# Designing a minibinder against a Serratia marcescens acetyltransferase

Target, an acetyltransferase from *Serratia marcescens*: MTEREKLLSGLEYNSRDEELIALYHRARALTKSLEALDSHQADEKNRLLGELFGSWGEASWIETPFWCDYGQHVRIGKNCFINVNAVFLDCNTITIGDNTLIGPQRANLHAESSAEGR

Starting minibinder: MKLELESVFVDKENNTAVLSYSYTDDDDGESETIIVAVSYDDDDDDDEVDDKTLKKARKKVEKYIEEHR

Predicted starting complex, target first:
Amino acid sequence: MTEREKLLSGLEYNSRDEELIALYHRARALTKSLEALDSHQADEKNRLLGELFGSWGEASWIETPFWCDYGQHVRIGKNCFINVNAVFLDCNTITIGDNTLIGPQRANLHAESSAEGR
Amino acid sequence: MKLELESVFVDKENNTAVLSYSYTDDDDGESETIIVAVSYDDDDDDDEVDDKTLKKARKKVEKYIEEHR
């Protein structure tokens, strides 16, 4: 059983394992690239998010900046909105279902076109 | 200054609870939404998350705050 498999199973694991360290640094590089994007680069943003996260659902939106430990253990469904300053502590798999709103606000189910309002 | 649980999502397929916390710093008013997943036991197929699971999630969030603040 790999250390990543132990982590995802809630078992004791070695956080200095090379696979986990590589995932961690990859997440740092991808989130840095995401923060460097111009606000108009939605297609590139979605491409990078699909590389970072384990899954990135269609029509979802996340405000930068955000943090994740690994990224690959985050699964985000369709039509989600994640507000700024999100922190994903994805030592266990974080699954966010379709049509979910996350962030410092009351539920805003009218936000399907909110990317246009920035 | 204050750490508040904002929402709980249950993923029955993976027997995990996904918890969202709001953390607000006193001085700059900046807030973070901290999301964690923890495994839970669900004997009766209930959608509720028990106190043991909530305590596990809160400990993970507090550790993050200490390490990154």

Nothing here was measured: every structure and every effect on binding is a prediction.

## Variant 1

The predicted effect of Ser31Glu + Ala37Pro + Tyr64Trp on binding was neutral, so the starting sequence remained the working design. Binder Ala37 had rested against the target's Asn92 and Ile94, and proline added Cys91 and Thr93. Glu31 kept its backbone hydrogen bond to target Asn85, and Trp64 covered Val87 and Leu89 as tyrosine had. Binder Val36, however, lost touch with Leu89.

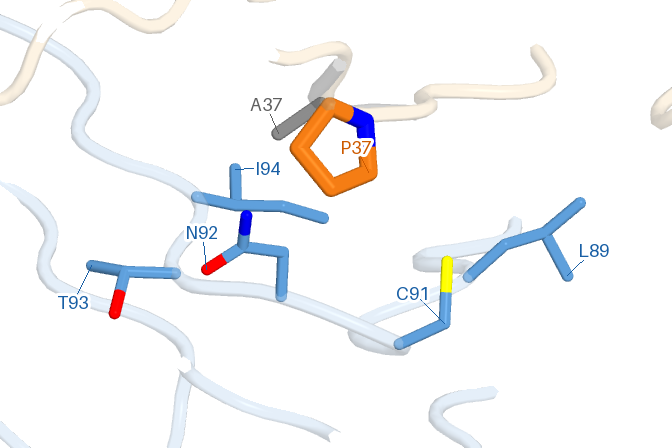
Ala37Pro beside target Cys91, Asn92, Thr93 and Ile94, with the old side chain in gray, the new one in orange and target residues in blue. The close-ups each come from a single predicted structure, whose polar contacts are dashed; the text follows the consensus of the predictions, so the two can differ.

## Variant 2

In the Asp11Leu + Val18Gln + Tyr64Ala variant, predicted recognition of the target was far poorer, and no reliable binding arrangement emerged. Leucine could not replace Asp11's side-chain hydrogen bond to target Thr95, glutamine put a polar group where valine had met Ile94, and alanine removed the ring over Val87 and Leu89. Any of these could have contributed.

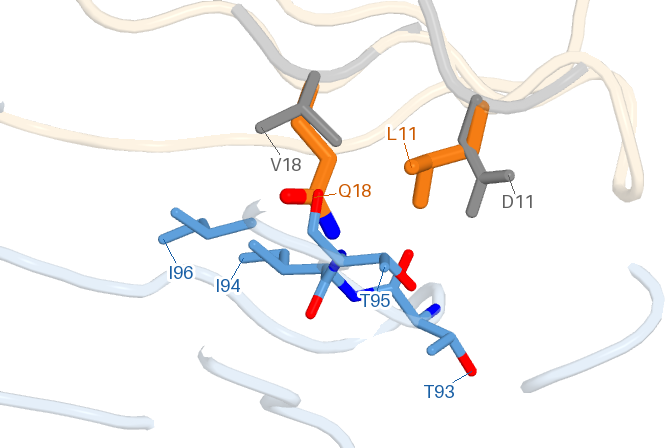
Val18Gln and Asp11Leu, overlaid on the earlier pose, near target Ile94 and Thr95.

## Variant 3

With Ile34Trp + Val36Trp + Val61Trp, modelled binding appeared greatly diminished, and the binder could not be placed with confidence. On the binder's third strand, Ile34 had lain against target Val87 and Leu89, and Val36 against Leu89, which helix residue Val61 only grazed. Three tryptophans around one leucine probably overcrowded the site.

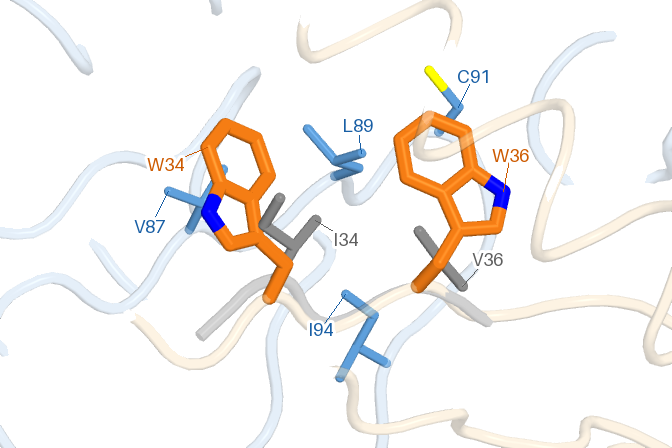
Ile34Trp and Val36Trp, overlaid on the earlier pose, near target Val87 and Leu89.

## Variant 4

After Ser31Glu + Glu32Tyr + Tyr64Trp, predicted binding improved, and this became the working design. Trp64 now reached the target's Trp67 as well as Val87 and Leu89. Position 32 shifted from target Val87 to Asn85, while position 31 traded its Asn85 hydrogen bond for contact with Pro104. Binder Thr16, Glu30 and Lys60 also picked up Asn92, Asn85 and Cys91, respectively.

Variant 1 shared two of these mutations without a gain. That points toward Tyr32, although Pro37 could have masked a benefit there.

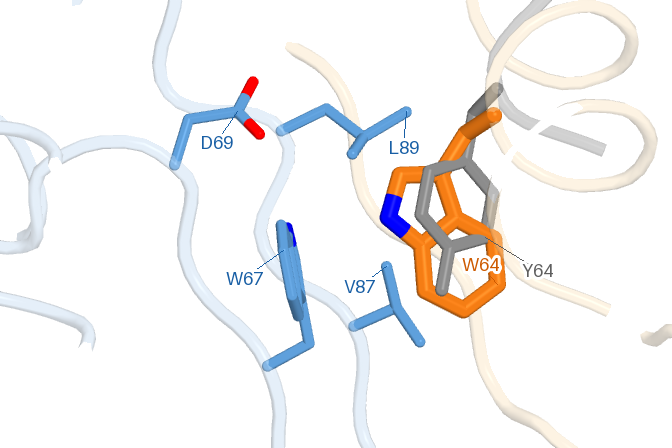
Tyr64Trp with target Trp67, Asp69, Val87 and Leu89.

## Variant 5

The computed effect of Phe9Val + Glu31Gln + Ala37Gln was neutral, leaving the working design unchanged. Gln37 hydrogen-bonded to the target backbone at Thr93 and Thr95, and Gln31 bonded to Asn85 through its own backbone. Meanwhile, binder position 9 gave up a faint contact with Thr95, Thr16 left Asn92 and Val18 left Ile94. Gains and losses may have cancelled.

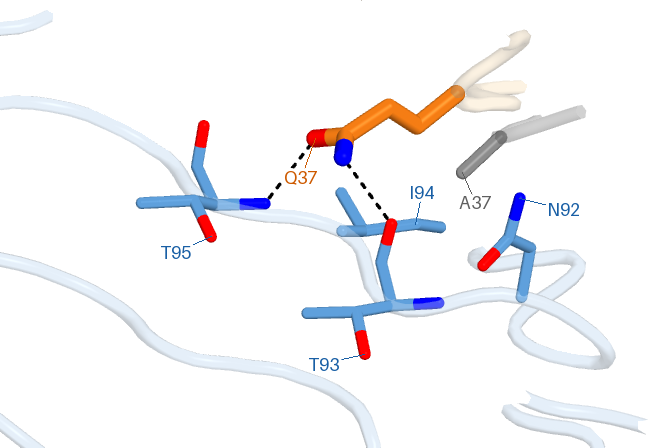
Ala37Gln alongside target Asn92, Thr93, Ile94 and Thr95.

## Variant 6

In the Thr16His + Ile35Phe + Trp64Val variant, predicted recognition was poorer. His16 added a hydrogen bond to the backbone of target Thr93. Phe35 preserved isoleucine's strand pairing and its contacts with Phe88, Ile94 and Ile102, and added Ile96. But Val64 held only Leu89, abandoning Trp67 and Val87, and binder residues 36, 37 and 60 each lost a contact. Shrinking position 64 seemed the likeliest cost.

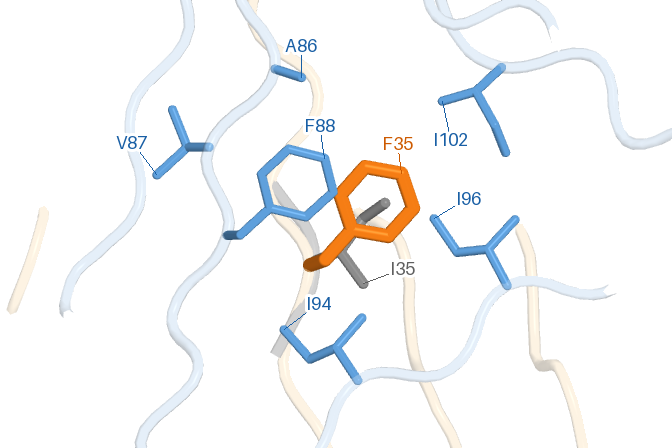
Ile35Phe among target Phe88, Ile94, Ile96 and Ile102.

## Variant 7

In the presence of Phe9Tyr + Thr16Ile + Ile34Thr, predicted binding appeared sharply diminished, with no dependable model of the complex. Binder Phe9 had only skimmed target Thr95, and Thr16 had leaned on Asn92. Threonine at 34 offered a smaller, more polar partner to hydrophobic Val87 and Leu89, a plausible cause that this variant did not isolate.

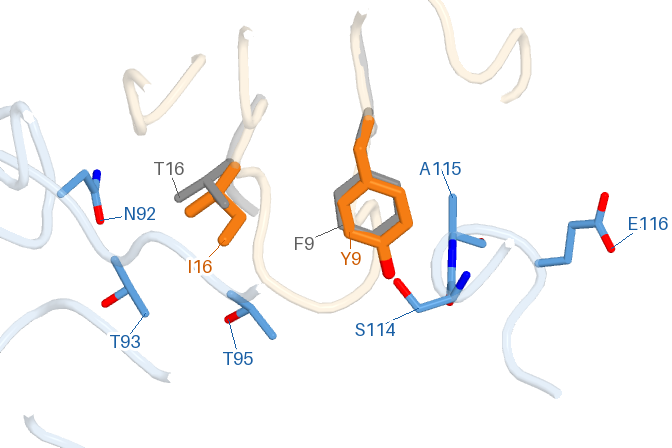
Thr16Ile and Phe9Tyr, overlaid on the earlier pose, near target Asn92, Thr93 and Thr95.

## Variant 8

After Ile34Phe + Ser39Trp + His68Leu, modelled binding deteriorated, and the binder docked differently. Phe34 met target Leu101 instead of Val87 and Leu89. Leu68 merely brushed Leu101, whereas histidine had rested on Trp67. Trp39 found no lasting partner, where serine had sat close to target Ser9, Gly10 and Asn92. The added bulk may not have fitted the original arrangement.

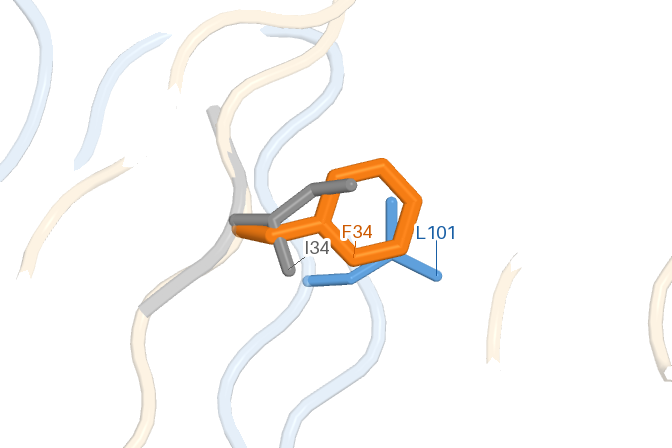
Ile34Phe near target Leu101, with the old binder overlaid on the new pose.

## Variant 9

The predicted effect of Glu31Asp + Val36Asn + Lys60Leu was a large reduction in binding, again with a different docking arrangement. Binder residues 31, 36 and 60 left target Pro104, Leu89 and Cys91, respectively. Asn36 settled against Gly103, Pro104 and Gln105, hydrogen-bonding to the last one's backbone, while the other two made only glancing contacts. A polar amide was probably a poor neighbor for Leu89.

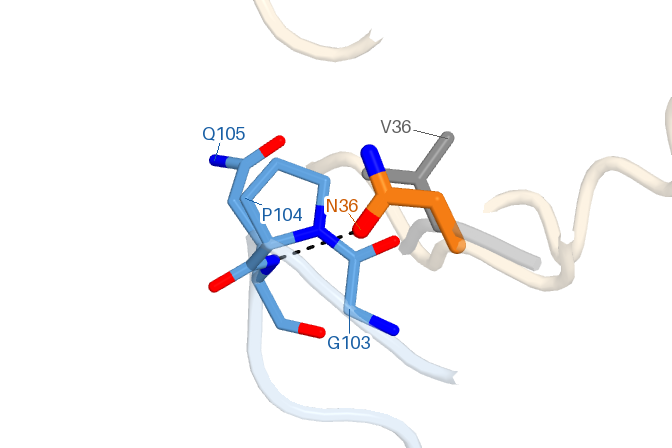
Val36Asn near target Gly103, Pro104 and Gln105, with the old binder overlaid on the new pose.

## Variant 10

In the Phe9Gln + Ile35Tyr + Trp64Gln variant, computed recognition was poorer. Gln9 made no stable contact, and Tyr35 reproduced isoleucine's contacts without adding any. Gln64 kept target Leu89 but lost Trp67 and Val87, while binder Thr16 and Lys60 also disengaged. This echoed variant 6, but both paired an aromatic at 35 with the loss of Trp64, so the two effects could not be separated.

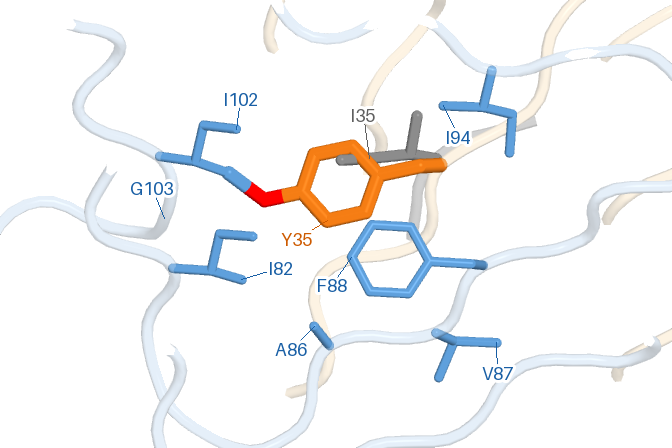
Ile35Tyr among target Phe88, Ile94 and Ile102.

## Variant 11

With Val18Gln + Ser39Ala + Leu54Arg, predicted binding appeared enhanced, making this the new working design. On the binder's second strand, Gln18 retained valine's contact with target Ile94 and added a hydrogen bond to the Thr95 backbone. Ala39 stayed as marginal as serine, position 54 remained off the interface, and Thr16 lost target Asn92.

The new bond was the most visible gain, though not an isolated one. The result also suggested that Gln18 alone did not account for variant 2.

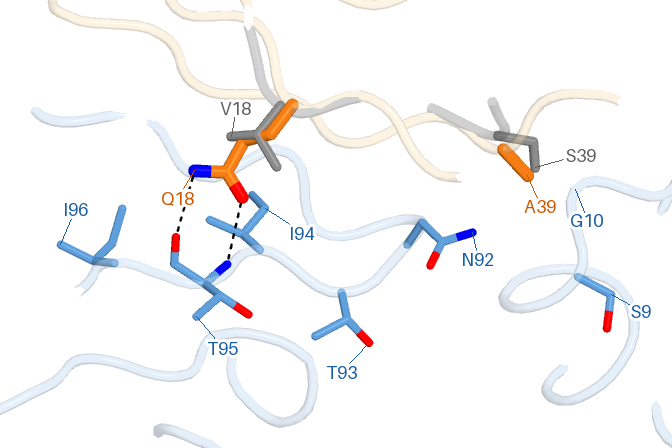
Val18Gln and Ser39Ala with target Gly10, Asn92, Ile94 and Thr95.

## Variant 12

After Gln18Leu + Glu31Asp + Lys60Arg, predicted binding remained comparable, and the working design stood. Leu18 kept target Ile94 but lost the Thr95 hydrogen bond. Arg60 added a salt bridge to Asp69 and contact with Leu89, perhaps compensating. Asp31 kept the backbone bond to Asn85 and touched Pro104, making it a less likely culprit in variant 9.

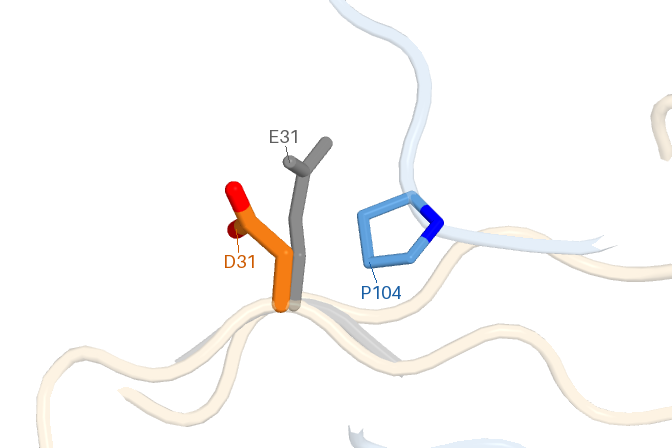
Glu31Asp next to target Pro104.

## Variant 13

The modelled effect of Asp11Asn + Gln18Phe + Tyr32Lys was a steep reduction in binding, with no credible placement on the target. Phe18 put a bulky ring where glutamine had bonded to target Thr95, and Lys32 replaced the ring against Asn85 with a flexible, charged chain. Binder Asp11 no longer had a consistent contact to lose, so the other two mutations were the more obvious suspects.

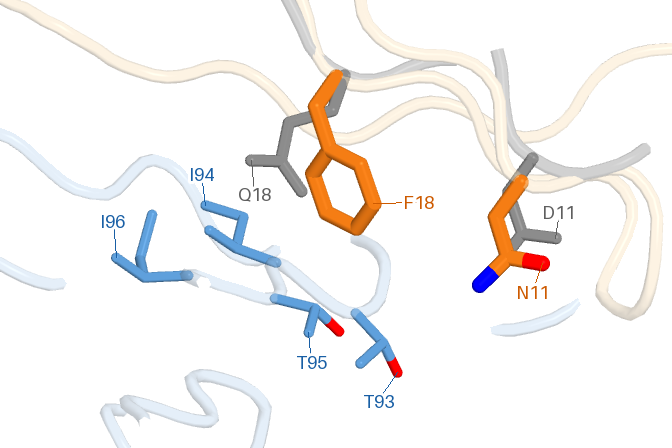
Gln18Phe and Asp11Asn, overlaid on the earlier pose, near target Ile94 and Thr95.

## Variant 14

In the Lys2Asn + Tyr32Phe + Asp42Pro variant, predicted recognition was better, and it was carried forward as the working design. Phe32 lay against target Asn85 just as tyrosine had, suggesting that the hydroxyl was dispensable. Binder loop positions 2 and 42 had no regular target partner before or after. The contacts did not explain the gain.

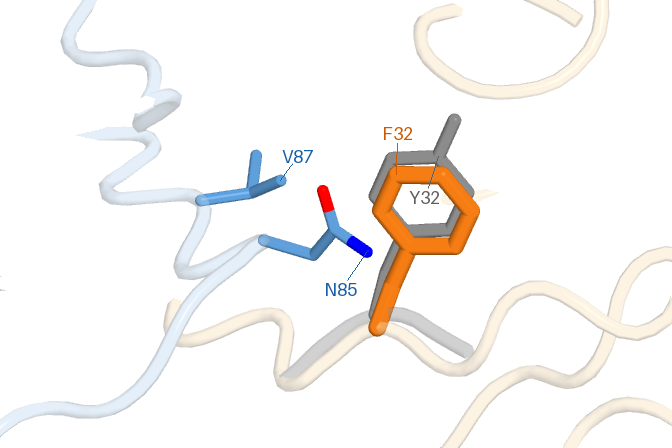
Tyr32Phe beside target Asn85 and Val87.

## Variant 15

In the presence of Glu30Asp + Phe32Pro + His68Asn, computed binding appeared much diminished. The shorter Asp30 lost its hydrogen bond to target Asn85, and Asn68 hardly reached Trp67. Pro32 still touched Asn85, but binder residues 31 and 33 both lost their backbone bonds to it. Proline fits poorly in a strand and probably distorted this end of the pairing.

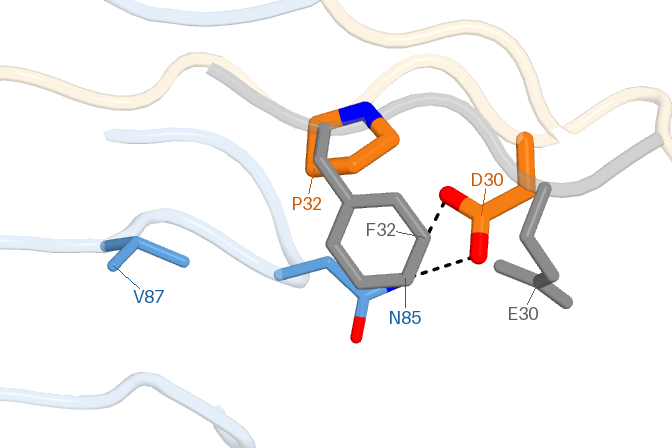
Phe32Pro and Glu30Asp beside target Asn85 and Val87.

## Variant 16

After Thr16His + Glu31Thr + Ala37Leu, predicted binding deteriorated. Thr31 kept the backbone bond to target Asn85 but lost the salt bridge that Glu31 had by then formed with Arg106. His16 only grazed target Leu8 and Asn92, where threonine had pressed against Asn92, and Leu37 reached nothing beyond alanine's Asn92 contact. The lost charge pair and looser fit may both have mattered.

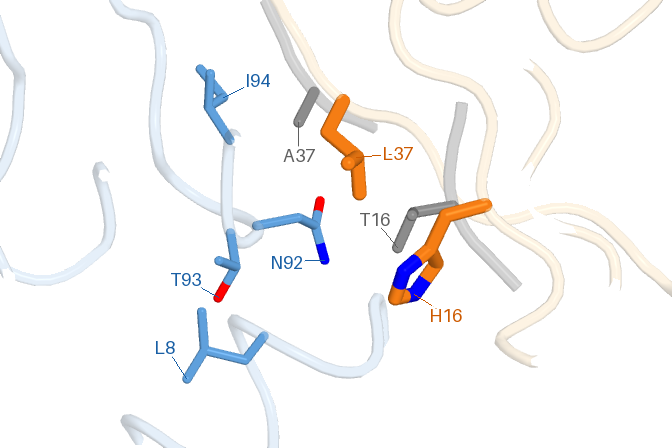
Ala37Leu and Thr16His near target Leu8, Asn92, Thr93 and Ile94.

## The final design

Variant 14 was the best overall, with far better predicted binding than the start and a confidently modelled interface. It carried Lys2Asn + Val18Gln + Ser31Glu + Glu32Phe + Ser39Ala + Asp42Pro + Leu54Arg + Tyr64Trp.

Final sequence: MNLELESVFVDKENNTAQLSYSYTDDDDGEEFTIIVAVAYDPDDDDDEVDDKTRKKARKKVEKWIEEHR

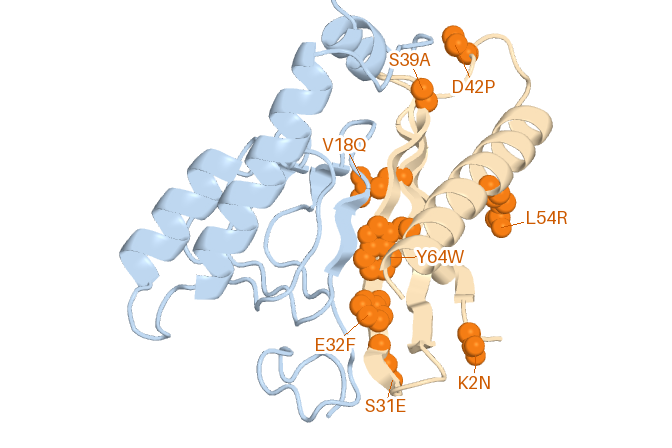
The final complex, with the target in pale blue, the binder in pale orange and side chains that differ from the start as orange spheres.

## What this target wants

The predictions favor a binder strand paired with the target, with the backbones of Thr33 and Ile35 bonded to target Asn85, Val87 and Leu89. Branched hydrophobic side chains suit its core: binder Ile34 and Val36 over Leu89, and Ile35 against Phe88 and Ile94. They also favor a large aromatic at helix position 64, spanning target Trp67, Val87 and Leu89, with His68 alongside.

At the edges, the favored binder residues are an aromatic at 32 and Glu30 against target Asn85, Glu31 near Arg106, and Gln18 reaching the Thr95 backbone. Leucine at 18 was tolerated in a variant that also carried Arg60.

The predictions argue against proline at 32, aromatic or polar replacements at 34 and 36, and smaller side chains at 64, although each was tested only alongside other mutations. Extra contacts at 35 or 37 brought no predicted gain in the variants that made them.